# Side-chain preferences of a nanobody against a Flavobacteriaceae exoribonuclease

A bulky helical tryptophan is the most distinctive residue of the site considered here, on a 3'-5' exoribonuclease from Flavobacteriaceae. The site also takes in a neighbouring strand and a loop, and the binder is a 125-residue nanobody. All structures and effects on binding are computed, so they are presumably fair estimates but are not measurements.

Target sequence, possibly a single domain: MNISFDLETLGNTHNAPIVQIGACKFENNGNITSTFSRTVIIEDLDNYNLTPDYSTINWWLKQDSEAIEQVFGEYSIKYSLKHALEDFKKWVGNDEFNIWSHASFDPPVLKNNLKAVGIEPFIHYRLFKDLRTLKELAGNPEVKREGKHHVAIDDAIYQAELISKCFKILNYSDRVSSAF

Starting nanobody: QVQLVESGGGSVQAGGSLRLSCAASGYTSDIHVMGWFRQAPGKEREGVAALSSIIKKTYYADSVKGRFTVSLDNAKNTVYLQMNSLKPEDTALYYCAADLIQYEDPLVEENYDYWGQGTQVTVSA

The two are predicted to dock like this:
């Protein structure tokens, strides 16, 4: 079982506040079995010791209007940061999984946001896998982008498709043969 | 915040067909899954069919496979349940449901936060 997750944030450090969580569960063959999305009430972020930055905010102002609308617009249902992270924990569950992301950024940001709202980290650090490393090992394959850039659930689904293609190229499951 | 309105219920003889509609309004871009549930008199509500708008998969209870088809009109944010070869056992109040999270089994009513008021389907022998 695999999880792909993506965070949209108001900062470029590991203490950045999360504004959107997107994730999906998928099998090695690319079959997606579950999906998760939560958008955060931005005013709630003032309650926590998290650090937005102006360069990231300026970057958002330059993005596609549909992405801005889905992440920041009034037509998306929004949750407190704590409630969104509690729902993510419940959705992740207790099953065995590997969890894929941009591992130099998303896992540390998740950990700091969990700490800020008082939730104990619930994913063992060995379960975090880096999609950039996997992509490079598989020869940088391309996957058709069908969702919106910088909308967390769409990015998480794109990542799952990319990871599944990398697994196929690398013959991932077949190389763990017990023939020896 | 998400509002669901069912229509298309009614009375039909066994072997007949009906098409139910569920129009979603409000924060519809956040919906991951829409489902149909039903409750017959004296019975618990059960999942009938569901459609994921995000991963574009359909799900059916065993009792309706091959007879019912769920579909989505994205432009109208409307999900349909085409019910063919109807049986008296299909008589129930049919509910539309929606959720912003899709769990692995979309036929479980506890996984849905948004519900319509229901539309009656009556199948006479």
């Amino acid at each position: 079982m695999n999880i792909s997750f993506d965070l949209e944030t108001l900062g470029n450090t590991h203490n950045a506040p999360i504004v959107q969580i997107g994730a999906c569960k998928f099998e090695n063959n690319g079959n997606i079995t579950s999906t998760f999305s939560r958008t955060v009430i931005i005013e709630d972020l003032d309650n926590y010791n998290l650090t937005p930055d102006y360069s990231t905010i300026n970057w958002w102002l330059k993005q596609d209007s549909e992405a801005i609308e889905q992440v920041f617009g009034e037509y998306s249902i929004k949750y407190s940061l704590k409630h969104a992270l509690e729902d993510f924990k419940k959705w992740v569950g207790n099953d065995e999984f590997n969890i894929w992301s941009h591992a130099s950024f998303d896992p540390p940001v998740l950990k700091n946001n969990l700490k800020a709202v008082g939730i104990e980290p619930f994913i063992h650090y060995r379960l975090f896998k880096d999609l950039r490393t996997l992509k490079e090992l598989a020869g940088n394959p391309e996957v058709k982008r069908e969702g919106k850039h910088h909308v967390a659930i769409d990015d998480a689904i794109y990542q799952a498709e990319l990871i599944s293609k990398c697994f196929k190229i690398l013959n991932y499951s077949d190389r763990v043969s017990s023939a020896f | 915040q998400v509002q669901l309105v069912e229509s298309g219920g009614g009375s039909v003889q066994a072997g007949g067909s009906l098409r139910l509609s569920c129009a979603a309004s409000g924060y519809t871009s956040d919906i991951h899954v829409m489902g149909w549930f039903r409750q017959a008199p004296g019975k618990e509500r059960e999942g009938v069919a569901a459609l994921s708008s995000i991963i574009k998969k359909t799900y059916y209870a065993d009792s309706v496979k091959g007879r019912f088809t769920v579909s989505l009109d994205n432009a109208k944010n409307t999900v349909y349940l085409q019910m063919n070869s109807l049986k008296p056992e299909d008589t129930a109040l049919y509910y539309c449901a929606a959720d912003l999270i899709q769990y692995e089994d979309p036929l479980v009513e506890e996984n849905y936060d948004y519900w319509g008021q229901g539309t009656q389907v009556t199948v006479s022998a």

Numbering is sequential along each chain and follows no antibody scheme. Every mutation is in the nanobody, and each variant is built on and compared with the running best, initially the starting design.

## 1. Y27I and I101M

Tyr27 in CDR1 lies against the target loop of Tyr75, Ser76 and Ile77, while Ile101 in CDR3 touches the target's Phe36 and Arg38. Mutating both leaves predicted binding about the same, and neither mutation is kept. Ile27 meets the same loop residues, and Met101 trades Arg38 for the target's Trp91, though nanobody residues 30 and 32 lose some contacts. Both positions may tolerate other hydrophobic side chains, or the effects may cancel.

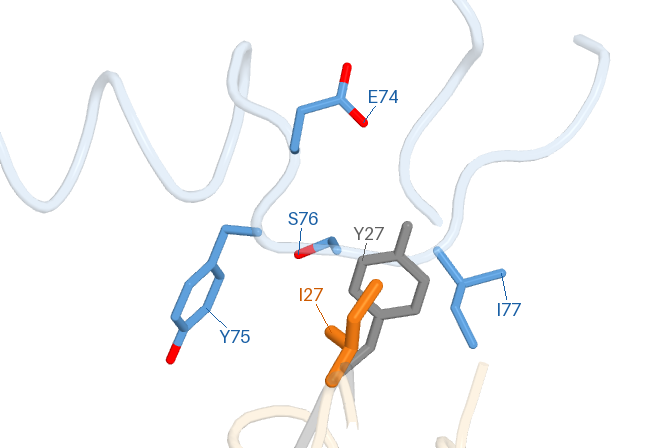
Y27I beside target residues Glu74 to Ile77, with the old side chain gray, the new one orange and the target's residues blue. In every panel, a dashed line is a polar contact in that particular model; a bond that most other predictions lack is treated as absent in the text.

## 2. K57N

Lys57 in CDR2 forms a hydrogen bond with the target's Asn31. The variant is predicted to bind about equally well and is set aside. The shorter asparagine finds no lasting partner, which suggests that the original bond contributes little.

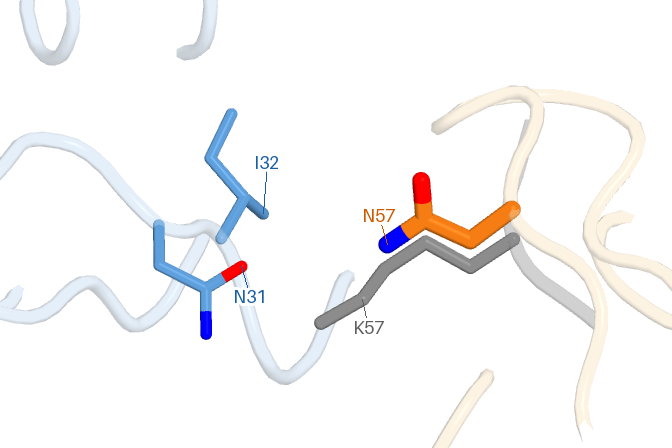
K57N with the target's Asn31 and Ile32.

## 3. H32L

His32 in CDR1 hydrogen-bonds to the target's Thr35 and rests against that residue, Phe36, Ser37 and Ile153. With leucine, the nanobody is predicted to bind far worse, and the mutation is rejected. The complex cannot be modelled reliably. Leucine offers bulk but neither a flat ring nor a hydrogen-bonding group, both of which probably suit this partly polar strand.

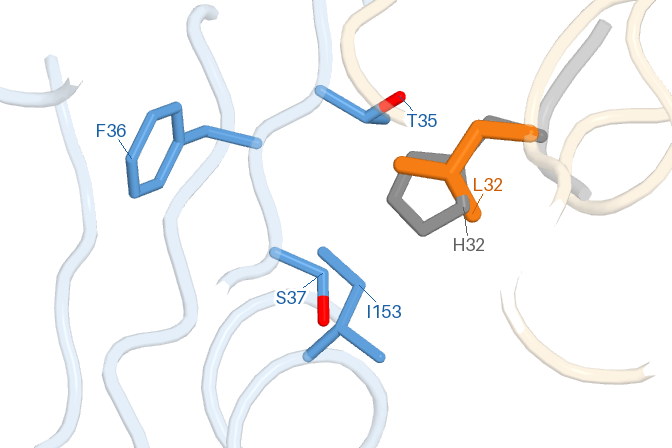
H32L with the target's Thr35, Phe36, Ser37 and Ile153.

## 4. D30G

Asp30 in CDR1 touches the target's Ser76 and hydrogen-bonds to the backbone of Ile77. The glycine variant is predicted to bind much worse and is dropped. No dependable binding geometry emerges. Removing the carboxylate plausibly frees CDR1 from the target loop, and glycine may add unwanted flexibility.

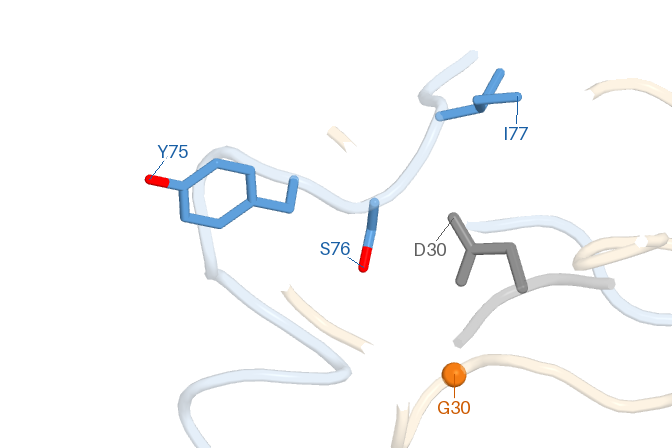
D30G with the target's Tyr75, Ser76 and Ile77.

## 5. Y103D

Tyr103 in CDR3 leans against the target's Trp91. Aspartate is predicted to make binding far worse, so tyrosine stays. The nanobody's placement becomes uncertain, probably because a small charged group is a poor substitute for an aromatic ring against the broad indole face.

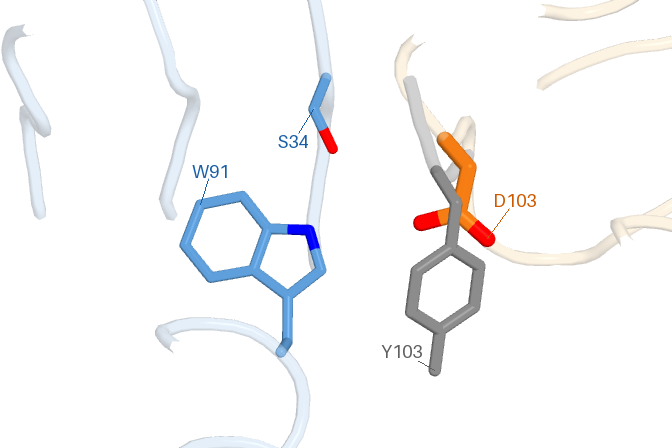
Y103D with the target's Ser34 and Trp91.

## 6. Y27F

This mutation removes only the hydroxyl from Tyr27, which contacts the target's Tyr75, Ser76 and Ile77. The variant is predicted to bind better and becomes the running best. Phe27 keeps all three contacts, while the nanobody's Gln102 loses a backbone hydrogen bond to the target's Ser34. The hydroxyl appears dispensable, but the contacts do not explain the gain.

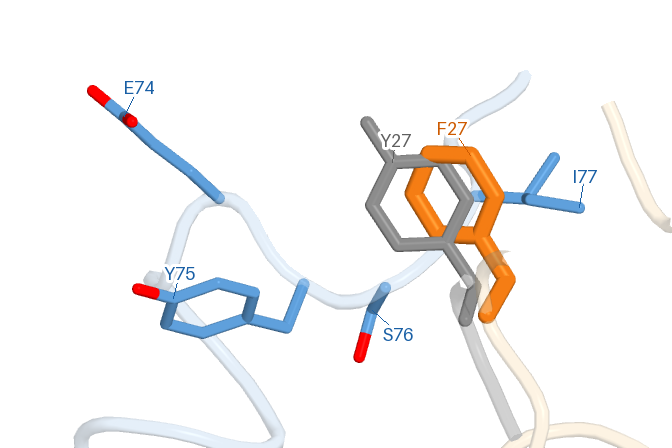
Y27F with target residues Glu74 to Ile77.

## 7. Q102W and Y103F

In CDR3, Gln102 makes backbone hydrogen bonds with the target's Thr35 and Trp91, and Tyr103 rests on Trp91. Predicted binding is essentially unchanged, and the pair is not adopted. Trp102 spreads across target residues Ile32 to Thr35 and keeps the backbone pairing with Thr35, while Phe103 stays on Trp91. Both make backbone hydrogen bonds to Ser34. The nanobody's Ile54 and Ile55 lose touch with Thr35, however, perhaps offsetting the added surface.

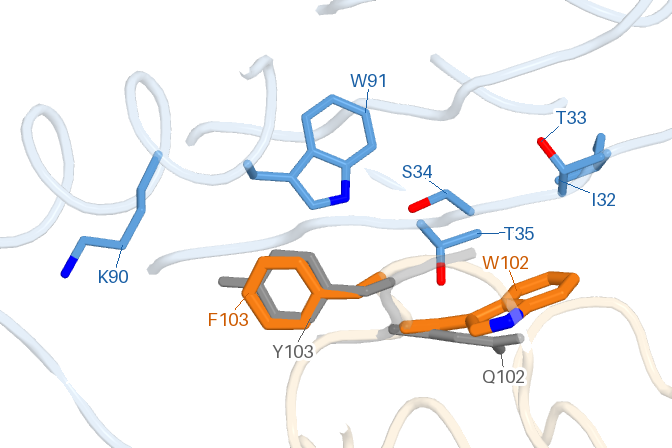
Q102W and Y103F with target residues Ile32 to Thr35, Lys90 and Trp91.

## 8. F27I and D30Y

Both mutations face the target loop, where Phe27 covers Tyr75 to Ile77 and Asp30 bonds to the Ile77 backbone. The variant is predicted to bind far worse and is discarded. Its modelled arrangement is unreliable. Since Ile27 is tolerated in variant 1 and removing Asp30 is costly in variant 4, D30Y is the likelier cause, although it is not isolated here.

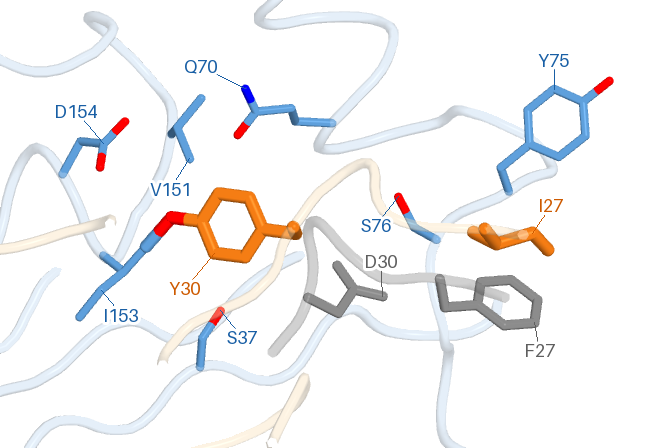
F27I and D30Y with target residues including Tyr75, Ser76, Ile153 and Asp154.

## 9. S53T

Ser53 in CDR2 has no persistent contact with the target. With threonine, the nanobody is predicted to bind better, and the mutation is carried forward. Thr53 also stays clear of the target, so contacts offer no explanation. Its branched side chain might steady CDR2.

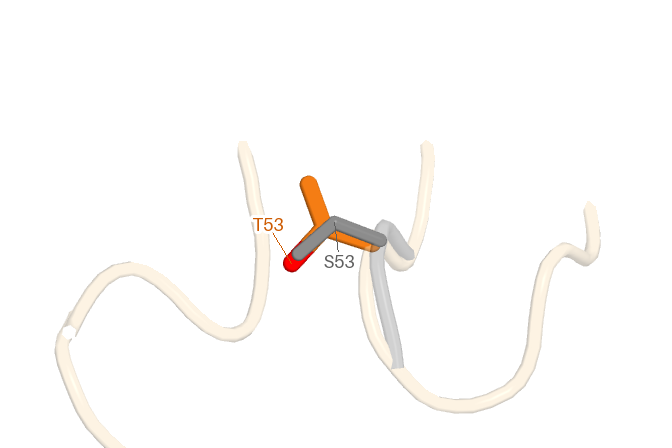
S53T, with no target residue near enough to be drawn.

## 10. D30T and I101T

Threonine replaces both Asp30, which holds the target's Ser76 and Ile77, and Ile101, which now touches the target's Phe36. The pair is predicted to bind much worse and is not retained. No trustworthy complex results. Losing the carboxylate and putting a smaller, more polar residue against Phe36 could each be responsible.

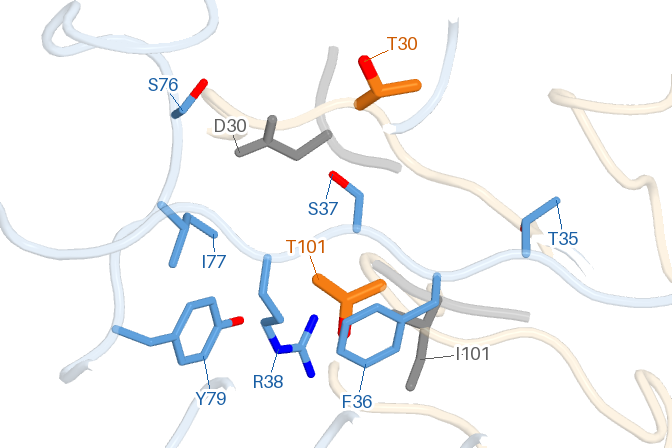
D30T and I101T, laid onto the earlier design's pose, with target residues including Phe36, Arg38, Ser76 and Ile77.

## 11. H32S

His32 spans the target's Thr35 to Ser37 and Ile153, with a hydrogen bond to Thr35. The serine variant is predicted to bind far worse, and histidine remains. Ser32 only grazes Thr35, and the nanobody's Ile54, Ile55 and Gln102 each lose a contact, although its Leu100 reaches the target's Tyr79. Taken with H32L, this suggests that neither polarity nor bulk suffices alone.

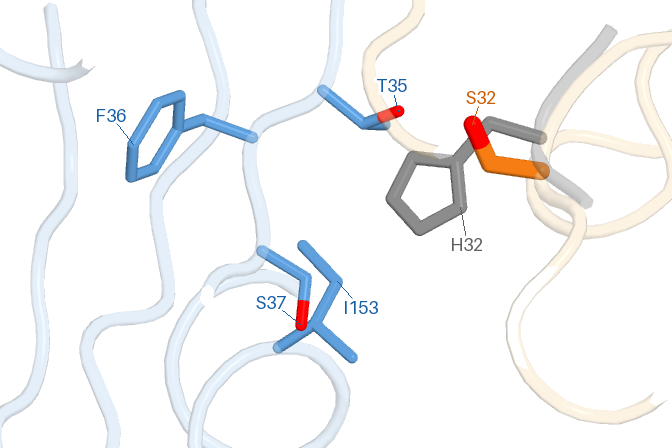
H32S with the target's Thr35, Phe36, Ser37 and Ile153.

## 12. D30S and I54L

Asp30 engages the target's Ser76 and Ile77, and Ile54 in CDR2 touches its Thr35. This variant is predicted to bind worse and is left behind. Leu54 keeps Thr35 and adds the target's Ile157, but Ser30 makes no lasting contact. The lost aspartate is again the likelier cause, though the two effects cannot be separated.

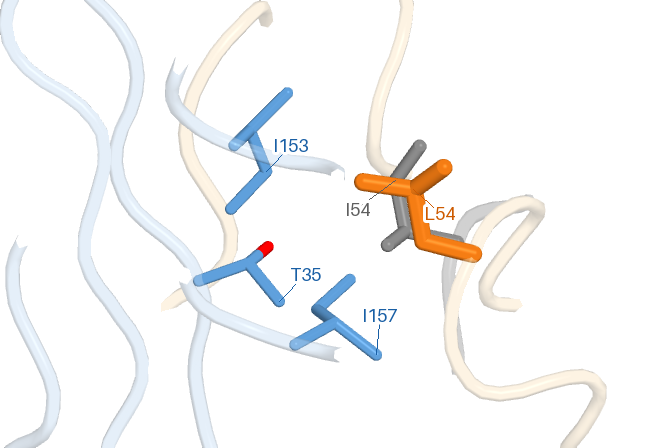
I54L with the target's Thr35, Ile153 and Ile157.

## 13. I31L

Ile31 in CDR1 makes no consistent contact with the target. Leucine is predicted to make binding worse, and the running best stands. Leu31 finds no partner either, and the nanobody's Phe27 loses the target's Ser76, perhaps through a small shift of CDR1.

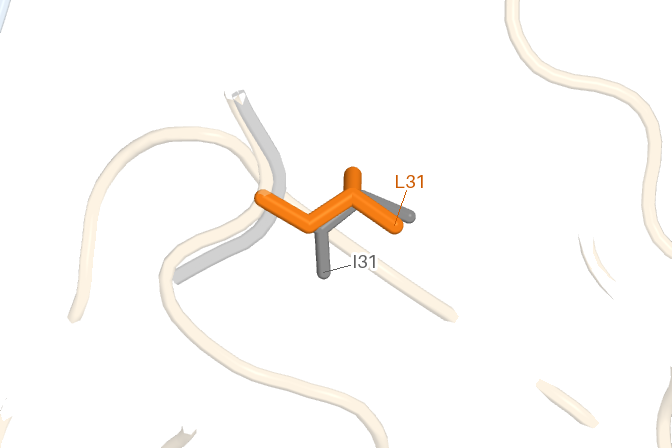
I31L, with no target residue within drawing range.

## 14. E104K

Glu104 in CDR3 sits near the like-charged Asp95 of the target. With the charge reversed, the nanobody is predicted to bind far worse, and the mutation is rejected. The complex is no longer well defined. Simple charge pairing would favor lysine, so this contact does not explain the result. Glu104 may help shape CDR3, or lysine may be repelled by the target's nearby Lys25.

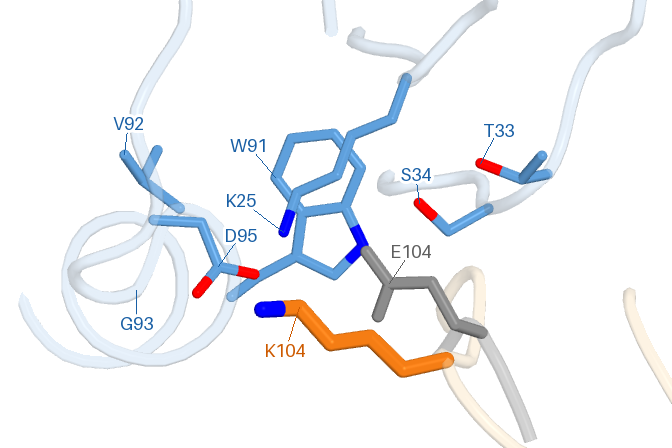
E104K, laid onto the earlier design's pose, with target residues including Lys25, Trp91 and Asp95.

## 15. L100Q and D105N

In CDR3, Leu100 touches the target's Ile77, while Asp105 has no regular partner on the target. The variant is predicted to bind better, and both mutations join the running best. Gln100 keeps Ile77 and adds contact and backbone pairing with the target's Ser37, whereas Asn105 remains unengaged. The nanobody's Asp99 gains a salt bridge to Arg38, its Ile101 reaches Asp87 and its Val2 meets Ile77, although Phe27 and Asp30 lose Ser76. CDR3 seems to sit more closely along the strand, but neither mutation can be credited alone.

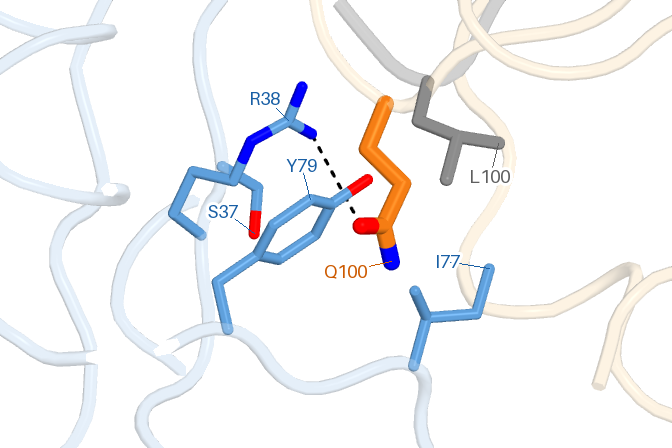
L100Q with the target's Ser37, Arg38, Ile77 and Tyr79.

## 16. I31L

Ile31, still without a regular target contact, is changed to leucine in the new background. Here the variant is predicted to bind better and becomes the running best. Leu31 merely brushes the target's Ile77, which Gln100 no longer touches. The nanobody's Thr28, however, gains a hydrogen bond to the target's Glu69 and backbone pairing with Tyr75. The contrast with variant 13 suggests an indirect effect on CDR1 that depends on the CDR3 mutations.

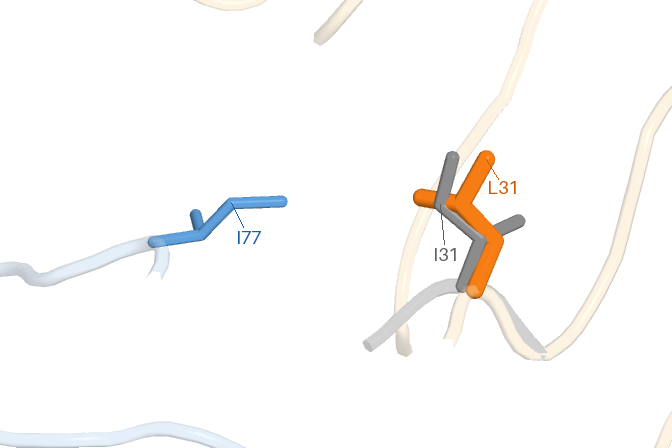
I31L with the target's Ile77.

## 17. Y114F

Tyr114 in CDR3 contacts the target's Ile77 and Tyr79 and hydrogen-bonds to the latter. The variant is predicted to bind about as well as the running best and is not kept. Phe114 retains only Ile77, so the interaction with Tyr79 appears to be a minor one.

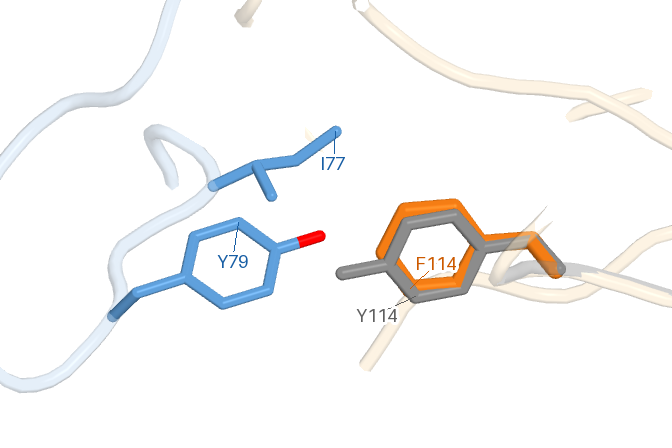
Y114F with the target's Ile77 and Tyr79.

## The resulting design

Variant 16 is the best overall, carrying Y27F, I31L, S53T, L100Q and D105N. It is predicted to bind far better than the starting nanobody, and its interface is modelled with confidence.

Final sequence: QVQLVESGGGSVQAGGSLRLSCAASGFTSDLHVMGWFRQAPGKEREGVAALSTIIKKTYYADSVKGRFTVSLDNAKNTVYLQMNSLKPEDTALYYCAADQIQYENPLVEENYDYWGQGTQVTVSA

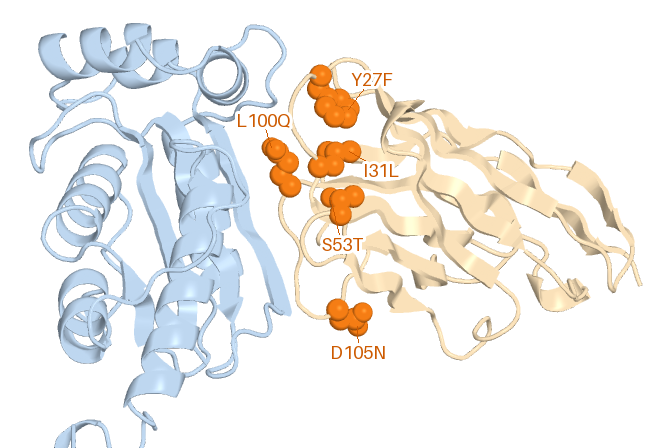
The final complex, with the target pale blue, the nanobody pale orange and side chains that differ from the start as orange spheres.

## What the target asks of a binder

Along the target strand from Thr35 to Arg38, the predictions favor histidine at nanobody position 32, backbone pairing from positions 100 and 102, and a hydrophobic residue at 101. Gln100, introduced with Asn105, suits this arrangement, and the nanobody's Asp99 and Asp113 form salt bridges with Arg38. The target's Trp91 appears to need an aromatic ring at 103.

At the target loop from Tyr75 to Ile77, the predictions favor Phe27, with hydrogen bonds from the nanobody's Thr28 and Ser29. Asp30 is best retained because every variant replacing it is predicted to bind worse, even though it is not among the final contacts. Thr53 is favored despite making no contact, as is Leu31, but only alongside Gln100 and Asn105.

The nanobody's Lys57 and the hydroxyl of its Tyr114 seem expendable. The predictions argue against leucine or serine at 32, aspartate at 103, and lysine at 104, however attractive that charge reversal looks.